User: A lone tryptophan sits in the largely helical site on my target, an antibiotic biosynthesis monooxygenase from Rhodococcus.

The target sequence is MSDLHVVATVQAKPGSEEMVRDGFPPLEVATRKEEGCVSYQIFESTTAVRTFVVLEVFESQEAFDAHLQTPHFQAWMNTFGEHLTGAPVVHILKALP

My starting minibinder, 91 residues long, is LREVVLLHFEALLKPLKRKGSKEAKEKVKELKEKMKNSDDYQGAIDKLEKIYNELDSEFEDPDFDEALILYLIKRMIEKIKEMKKEQEANQ

In silico complex, binder last:
């Protein structure tokens, strides 16, 4: 139980949902190549409009912090951030007993 | 045919046109120019597949913008195949 679990949620602005959706596959591929990434999978909500949820597992807090500094993460945010309704909502998680 | 393909192409490439690296913006311009002379859906598909293969070889360890370009070419091929299939189904 040393892995760090993270949930990130983003919502695309109206009319930008396809654009944002198409930006995720290259991010997913690059993130999965990170040494500290255990898993990284992106979902589109079937109940909340234009909403995408990323389920992330990293080896440690340091691995997650490194992920945020990668060129691919920063390029994604630079390119698609203006098409989101707000900053990604990020939860760093601890399993309940 | 040609106008519809180019319109979809513009929509898919918009994020790179606005925020891509200088190199990525140049590549987007080159790609748009190569696509101007497509005469039908199959011709556009064939040209995009050729371009994809050339760029895939060129981008040996693609950065984010390069990976996005490759992905978007594949998405455009999928869209044109769908348009072609719909056109054939309506005949």
């Amino acid at each position: 139980m040393s892995d760090l679990h993270v949930v990130a949620t983003v919502q695309a602005k109206p009319g930008s949902e396809e654009m944002v959706r198409d930006g995720f596959p290259p991010l997913e591929v690059a993130t999965r190549k990170e040494e500290g990434c255990v898993s990284y999978q992106i979902f589109e909500s079937t109940t909340a409009v234009r909403t995408f949820v990323v389920l992330e597992v990293f080896e440690s807090q340091e691995a997650f912090d490194a992920h945020l500094q990668t060129p691919h993460f920063q390029a994604w945010m630079n390119t698609f951030g203006e098409h989101l309704t707000g900053a990604p909502v990020v939860h760093i998680l601890k399993a309940l007993p | 045919l040609r106008e519809v393909v180019l319109l979809h192409f513009e929509a898919l490439l918009k994020p790179l046109k606005r925020k891509g690296s200088k190199e990525a913006k140049e590549k987007v311009k080159e790609l748009k120019e190569k696509m101007k002379n497509s005469d039908d859906y199959q011709g556009a598909i064939d040209k995009l597949e050729k371009i994809y293969n050339e760029l895939d070889s060129e981008f040996e360890d693609p950065d984010f913008d390069e990976a996005l370009i490759l992905y978007l070419i594949k998405r455009m091929i999928e869209k044109i195949k769908e348009m072609k299939k719909e056109q054939e189904a309506n005949q």

How do they meet?

Expert: That tryptophan, target Trp76, joins Pro26, Leu27, His72, Ala75 and Phe80 around Phe64 of the binder's fourth helix. Along that helix, Leu68 touches target Pro26 and Phe80, Tyr71 lies against target Asp22 and Pro25, and Arg75 and Lys79 form salt bridges to the target's Glu18/Asp22 patch. The binder's first helix contributes Pro15, Arg18 and Lys19. All structures and binding effects here are computed, and none has been checked by experiment.

User: What happens to the binder with Lys19→Ala, Met35→Phe and Leu55→Phe, in helices 1, 2 and 3?

Expert: Predicted binding is far weaker than at the start. Lys19 originally touches target Asn78 and Thr79, with a backbone hydrogen bond to Asn78, while the other two have no steady target contact. The variant has no reliable placement, and this trial cannot separate the edits.

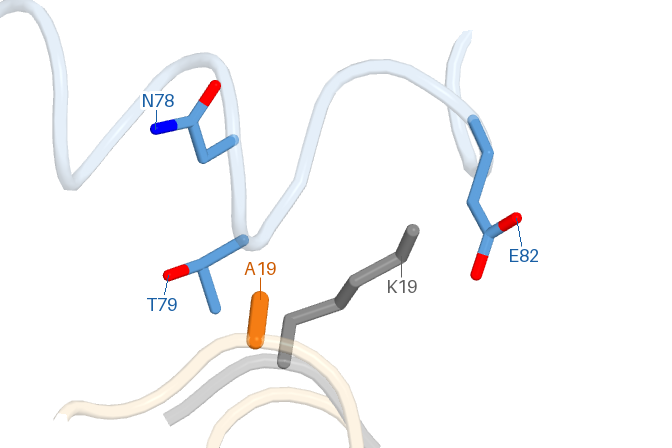
Lys19→Ala near target Asn78, Thr79 and Glu82, with the old side chain gray, the new one orange and target residues blue. These views use one predicted model apiece and draw its polar contacts as dashes; the text counts only contacts that most of the models share.

User: What about Lys19→Thr, Phe64→Gln and Tyr71→Asn?

Expert: This ranks far worse than the start, with no dependable pose. Two rings that cover target surface, including Trp76 and the prolines, become smaller polar amides. Lost packing is a plausible cause, though Lys19 changes too.

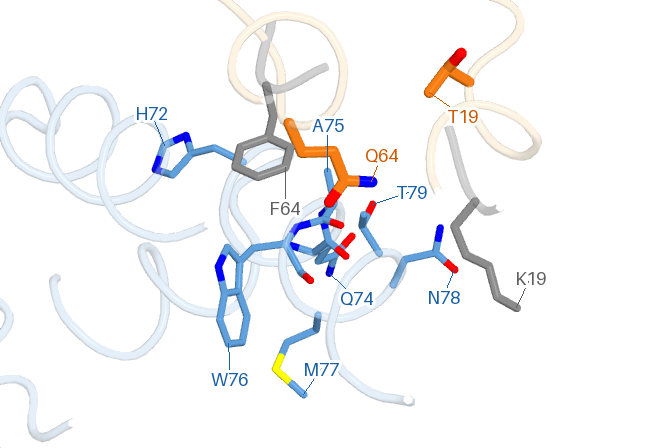
Phe64→Gln and Lys19→Thr laid onto the earlier pose, near target His72, Trp76, Asn78 and Thr79.

User: And Tyr71→Lys alone?

Expert: It is expected to reduce affinity greatly, so the start remains the current lead. No convincing complex emerges. Lysine could in principle pair with target Asp22, but a flexible, charged chain probably cannot replace a ring against target Pro25.

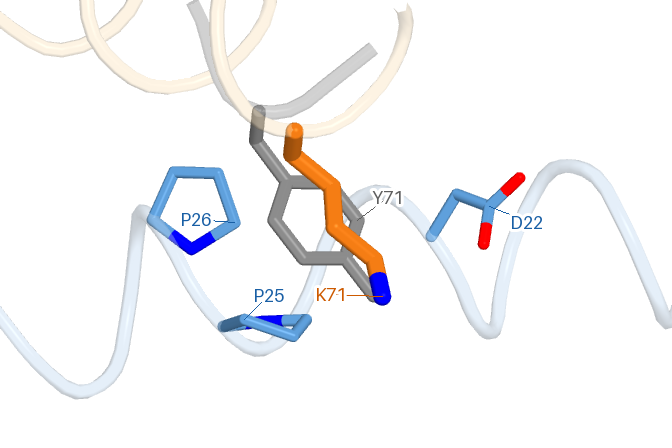
Tyr71→Lys beside target Asp22, Pro25 and Pro26.

User: And Lys19→Ala alone?

Expert: Predicted binding is far stronger, and this becomes the current lead. Alanine gives up the contacts with target Asn78 and Thr79, and the binder shifts. Its Val4 now meets target Glu18, and its Leu7 and His8 meet target Met19. Meanwhile binder Pro15 leaves target Met19 and Phe80, and binder Arg18 loses its salt bridge to target Glu82.

Removing the long lysine may let helix 1 settle more favorably. The earlier triple edit's loss now points to one or both added phenylalanines, perhaps through crowding within the binder.

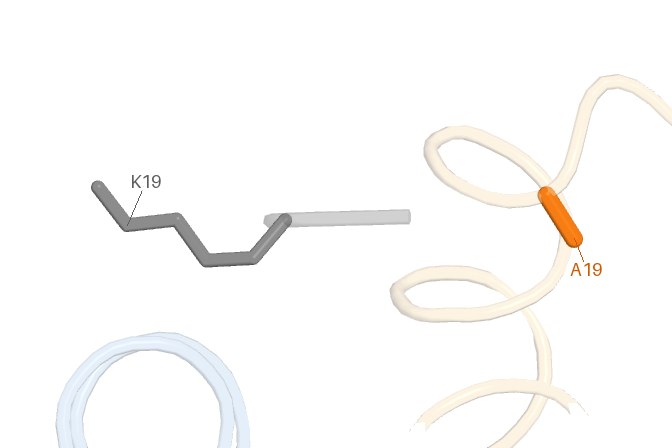
Lys19→Ala, with the old binder laid onto the new pose.

User: What do Glu58→Gln in helix 3, Tyr71→His and Lys79→Leu do?

Expert: They rank about level with the current lead and are not kept. His71 preserves tyrosine's packing against target Asp22, Pro25 and Pro26 and adds a hydrogen bond to the Asp22 backbone. Leu79 only grazes target Glu18, losing the salt bridge, and position 58 stays off the interface. Another ring seems acceptable at 71, although a gain and a loss could be cancelling.

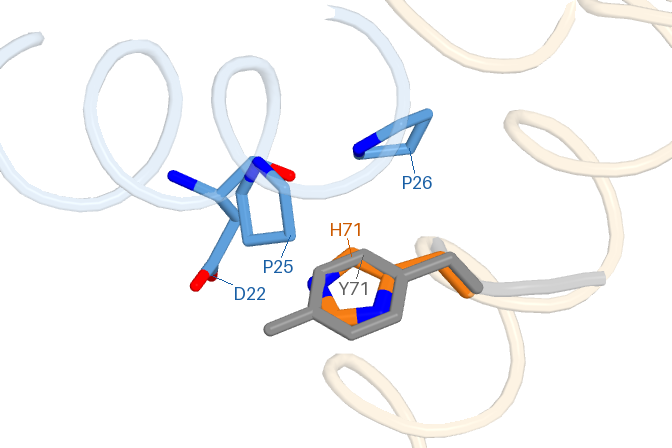
Tyr71→His beside target Asp22, Pro25 and Pro26.

User: How about Val4→Arg and Arg18→Gln, with Asp65→Ile in helix 4?

Expert: The variant is predicted to bind far worse, and its placement is uncertain. In the current lead, Val4 rests on target Glu18, Arg18 hydrogen-bonds to target Asn78 and Thr79, and Asp65 just brushes target Ala75. Shortening Arg18 may break those bonds, but any of the edits could contribute.

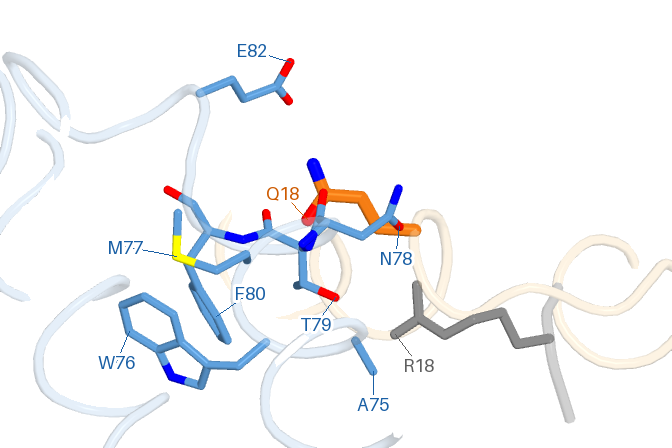
Arg18→Gln laid onto the earlier pose, near target Ala75, Asn78 and Thr79.

User: What does Lys79→Arg do?

Expert: Predicted binding is essentially unchanged, so lysine stays. Either side chain forms the salt bridge with target Glu18, suggesting that arginine adds little there. Elsewhere, binder Lys14 loses its packing against target Thr79.

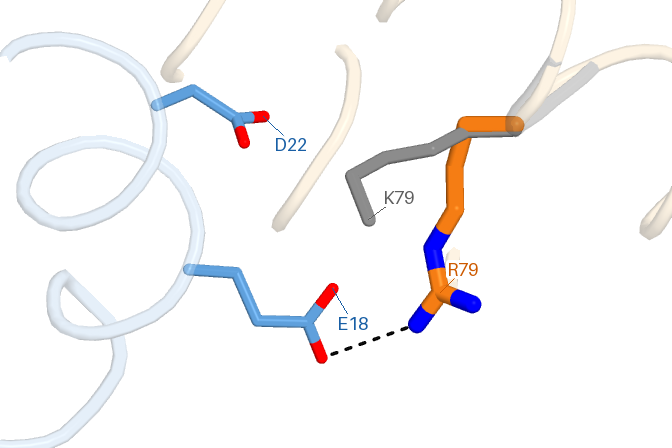
Lys79→Arg near target Glu18 and Asp22.

User: And Lys14→Ser in helix 1, with Tyr71→Lys and Arg75→Tyr?

Expert: Together they are predicted to weaken binding sharply, leaving no trustworthy pose. They remove the charges that pair Lys14 with target Glu82 and Arg75 with target Asp22, along with the ring on the target's prolines. Tyr71→Lys is already unfavorable alone in the starting design, so the value of those salt bridges remains unclear.

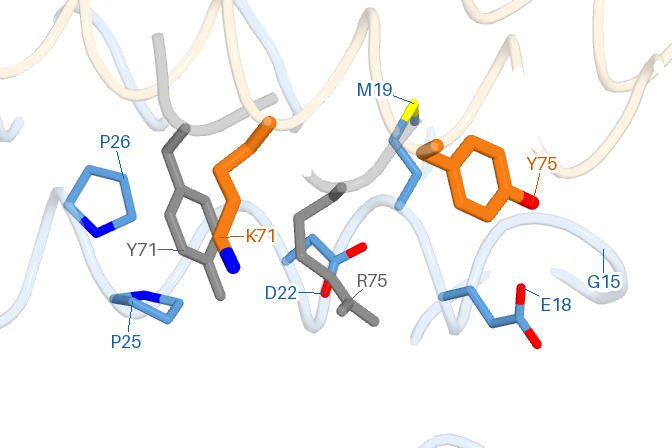
Tyr71→Lys and Arg75→Tyr near target Glu18, Asp22, Pro25 and Pro26.

User: What about Asp56→Glu in helix 3?

Expert: It ranks about the same, and the current lead stands. Neither acid makes a lasting contact with the target, and the charge is conserved.

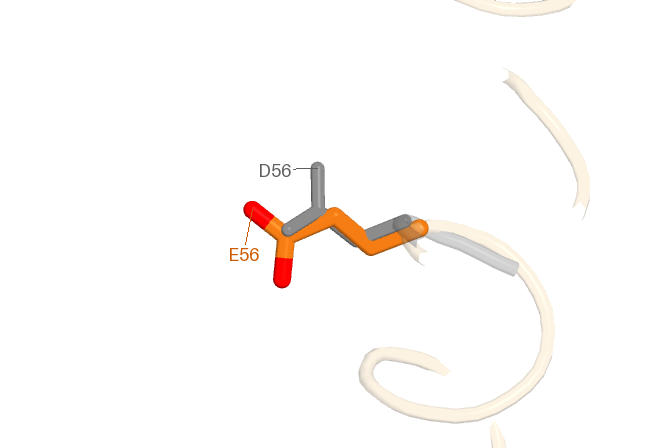
Asp56→Glu on the binder.

User: Suppose Asp56→Glu comes with Pro15→Ala and, in a loop, Ser21→Leu?

Expert: That combination is expected to enhance affinity, and all three edits join Lys19→Ala in the current lead. Pro15 only skims target Thr79, and none of the new side chains steadily touches the target. Elsewhere, binder Ala11 gains packing against target Phe80, binder Arg18 hydrogen-bonds to the backbone of target Ala75, and binder Glu10 approaches the like-charged target Glu82.

Proline lacks the backbone hydrogen that helices use for bonding, so alanine may make helix 1 more regular. That is an inference, since neither Pro15→Ala nor Ser21→Leu is isolated.

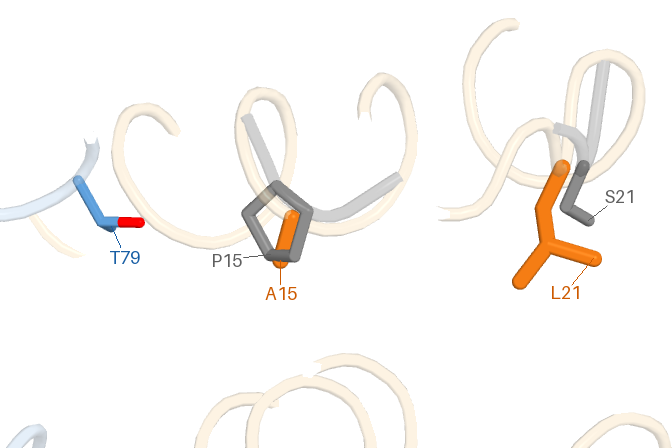
Pro15→Ala and Ser21→Leu, with target Thr79.

User: How does Phe64→Asn fare?

Expert: It ranks far worse than the current lead. Phenylalanine nestles among target Pro26, Leu27, Ala30, His72, Ala75 and Trp76, whereas asparagine touches target Pro71 and hydrogen-bonds to the His72 backbone. Binder Leu68 also loses target Pro26, and binder Arg18 its bond to target Asn78. New contacts, including a salt bridge from binder Lys79 to target Asp22, apparently cannot repay vacating a mostly nonpolar pocket.

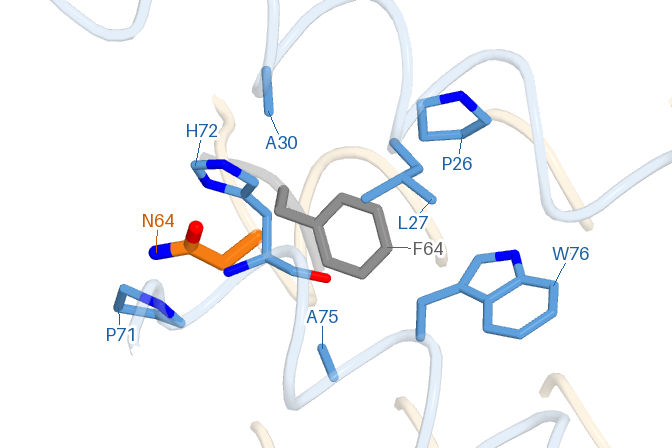
Phe64→Asn among target Pro26, Leu27, Pro71, His72 and Trp76.

User: And Phe64→Leu?

Expert: Predicted binding is again much weaker. Leucine keeps target Pro26 and His72 but loses Leu27, Ala30, Ala75 and Trp76. Being hydrophobic seems insufficient: the pocket appears to need the reach and broad face of the ring.

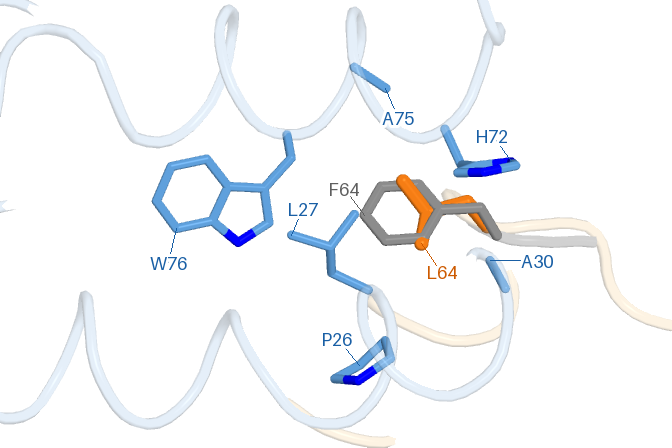
Phe64→Leu among target Pro26, Leu27, Ala30, His72, Ala75 and Trp76.

User: What happens with Arg18→Leu?

Expert: This edit is predicted to weaken binding greatly. Arginine lies against target Ala75 and hydrogen-bonds to its backbone and to target Asn78 and Thr79. Leucine hardly reaches them, and its side chain cannot donate hydrogen bonds, so both length and polarity probably matter.

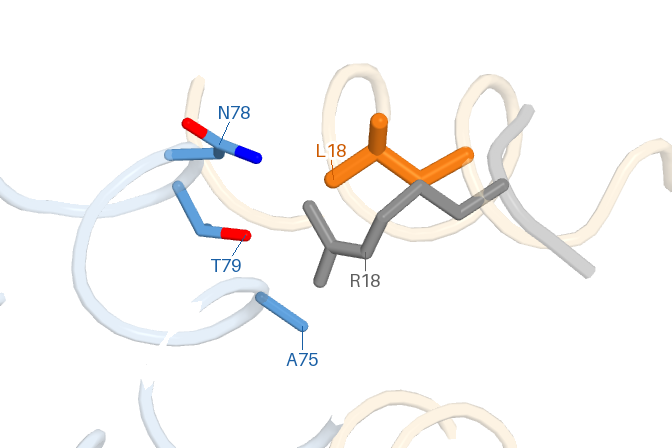
Arg18→Leu beside target Ala75, Asn78 and Thr79.

User: What about Leu7→His, Lys14→Ser and Tyr71→Trp?

Expert: The design is predicted to bind worse than the current lead. His7 keeps target Met19 and trades Ser16 for Gly15, bonding to its backbone. Trp71 keeps the target's prolines and swaps packing on Asp22 for a bond to its backbone. Ser14 loses the salt bridge to target Glu82 and most contact with Thr79. Elsewhere, binder Arg18 loses its bond to target Asn78, while binder Lys79 gains a salt bridge to target Asp22. A looser helix 1 could explain the result, but no single edit can be blamed.

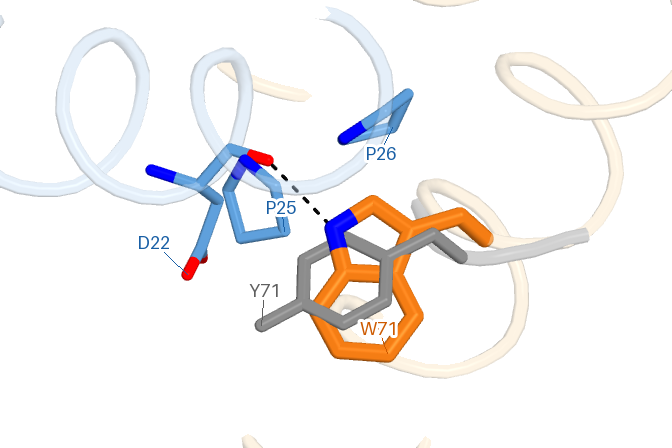
Tyr71→Trp beside target Asp22, Pro25 and Pro26.

User: And Val4→Thr?

Expert: Expected affinity hardly moves, and valine stays. Threonine has a similar branched shape and also rests on target Glu18. Binder Arg18 loses its bond to the backbone of target Ala75, at no evident cost.

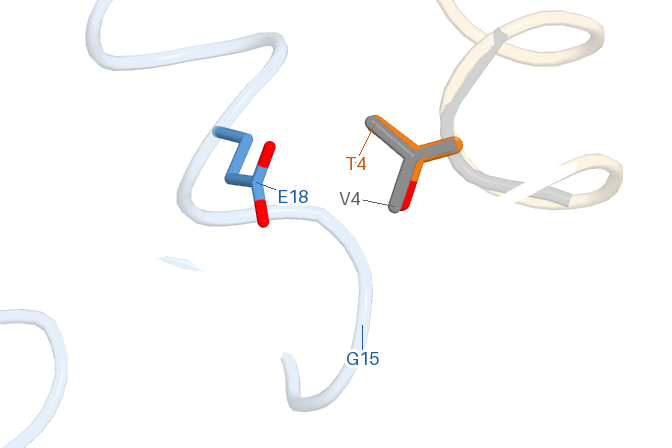
Val4→Thr near target Gly15 and Glu18.

User: What does Glu10→Asp do in helix 1?

Expert: It ranks on a par with the current lead and is not adopted. The shorter acid withdraws from target Glu82 but gives up a hydrogen bond to target His83, and binder Arg18 again loses its bond to target Ala75. Reduced repulsion may offset those losses.

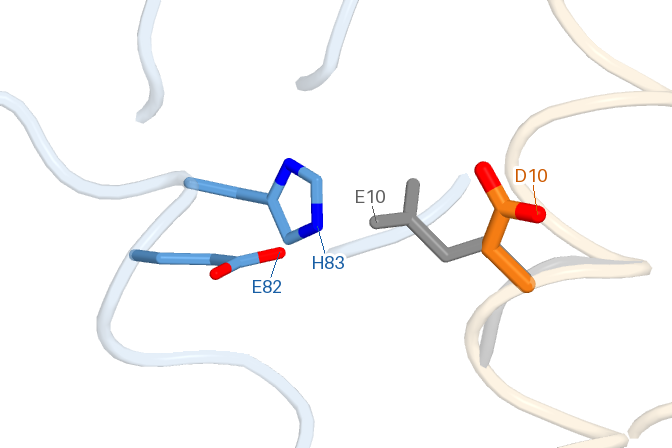
Glu10→Asp near target Glu82 and His83.

User: How about Glu10→Ala, Phe64→Lys and Leu68→Phe?

Expert: These are expected to reduce affinity severely, and no credible pose results. Replacing the pocket's ring with a charge is the likeliest cause, given the other edits at 64. Enlarging Leu68 against target Pro26 and Phe80, or removing Glu10's bond to target His83, may also contribute.

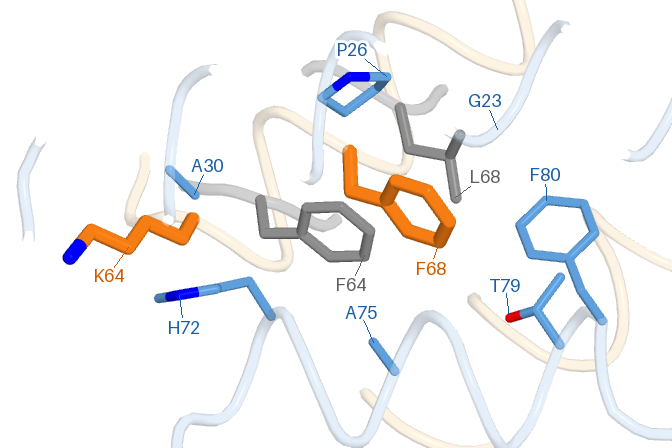
Phe64→Lys and Leu68→Phe near target Pro26, Ala30, His72 and Phe80.

User: Which design is best overall?

Expert: The one carrying Pro15→Ala, Lys19→Ala, Ser21→Leu and Asp56→Glu. It ranks far better than the start, and its interface is modelled with confidence.

Its sequence is LREVVLLHFEALLKALKRAGLKEAKEKVKELKEKMKNSDDYQGAIDKLEKIYNELESEFEDPDFDEALILYLIKRMIEKIKEMKKEQEANQ

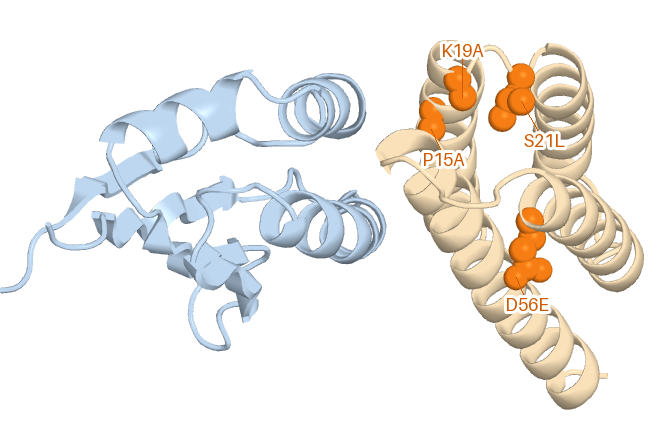
The whole final complex, with the target pale blue, the binder pale orange and side chains that differ from the start as orange spheres.

User: What does this target want from a binder?

Expert: The predictions favor two helices that cover its nonpolar surface and bond to its polar rim. The clearest preferences are binder Phe64 in the pocket beside target Trp76, and binder Arg18 reaching target Ala75, Asn78 and Thr79. They also favor a ring at binder position 71 against target Pro25 and Pro26, and a small alanine at 19, which accompanies binder Leu7 and His8 settling on target Met19. Alanine at binder position 15 is supported only in combination.

The best model also has binder Leu68 against target Pro26 and Phe80, and positive side chains at 14, 75 and 79 facing target Glu82, Asp22 and Glu18, respectively, though their individual worth is unresolved. Binder positions 4, 10, 56 and 79 tolerate conservative edits. The predictions argue against smaller or polar residues at 64, leucine at 18, lysine at 19 or 71, and phenylalanines placed together at 35 and 55.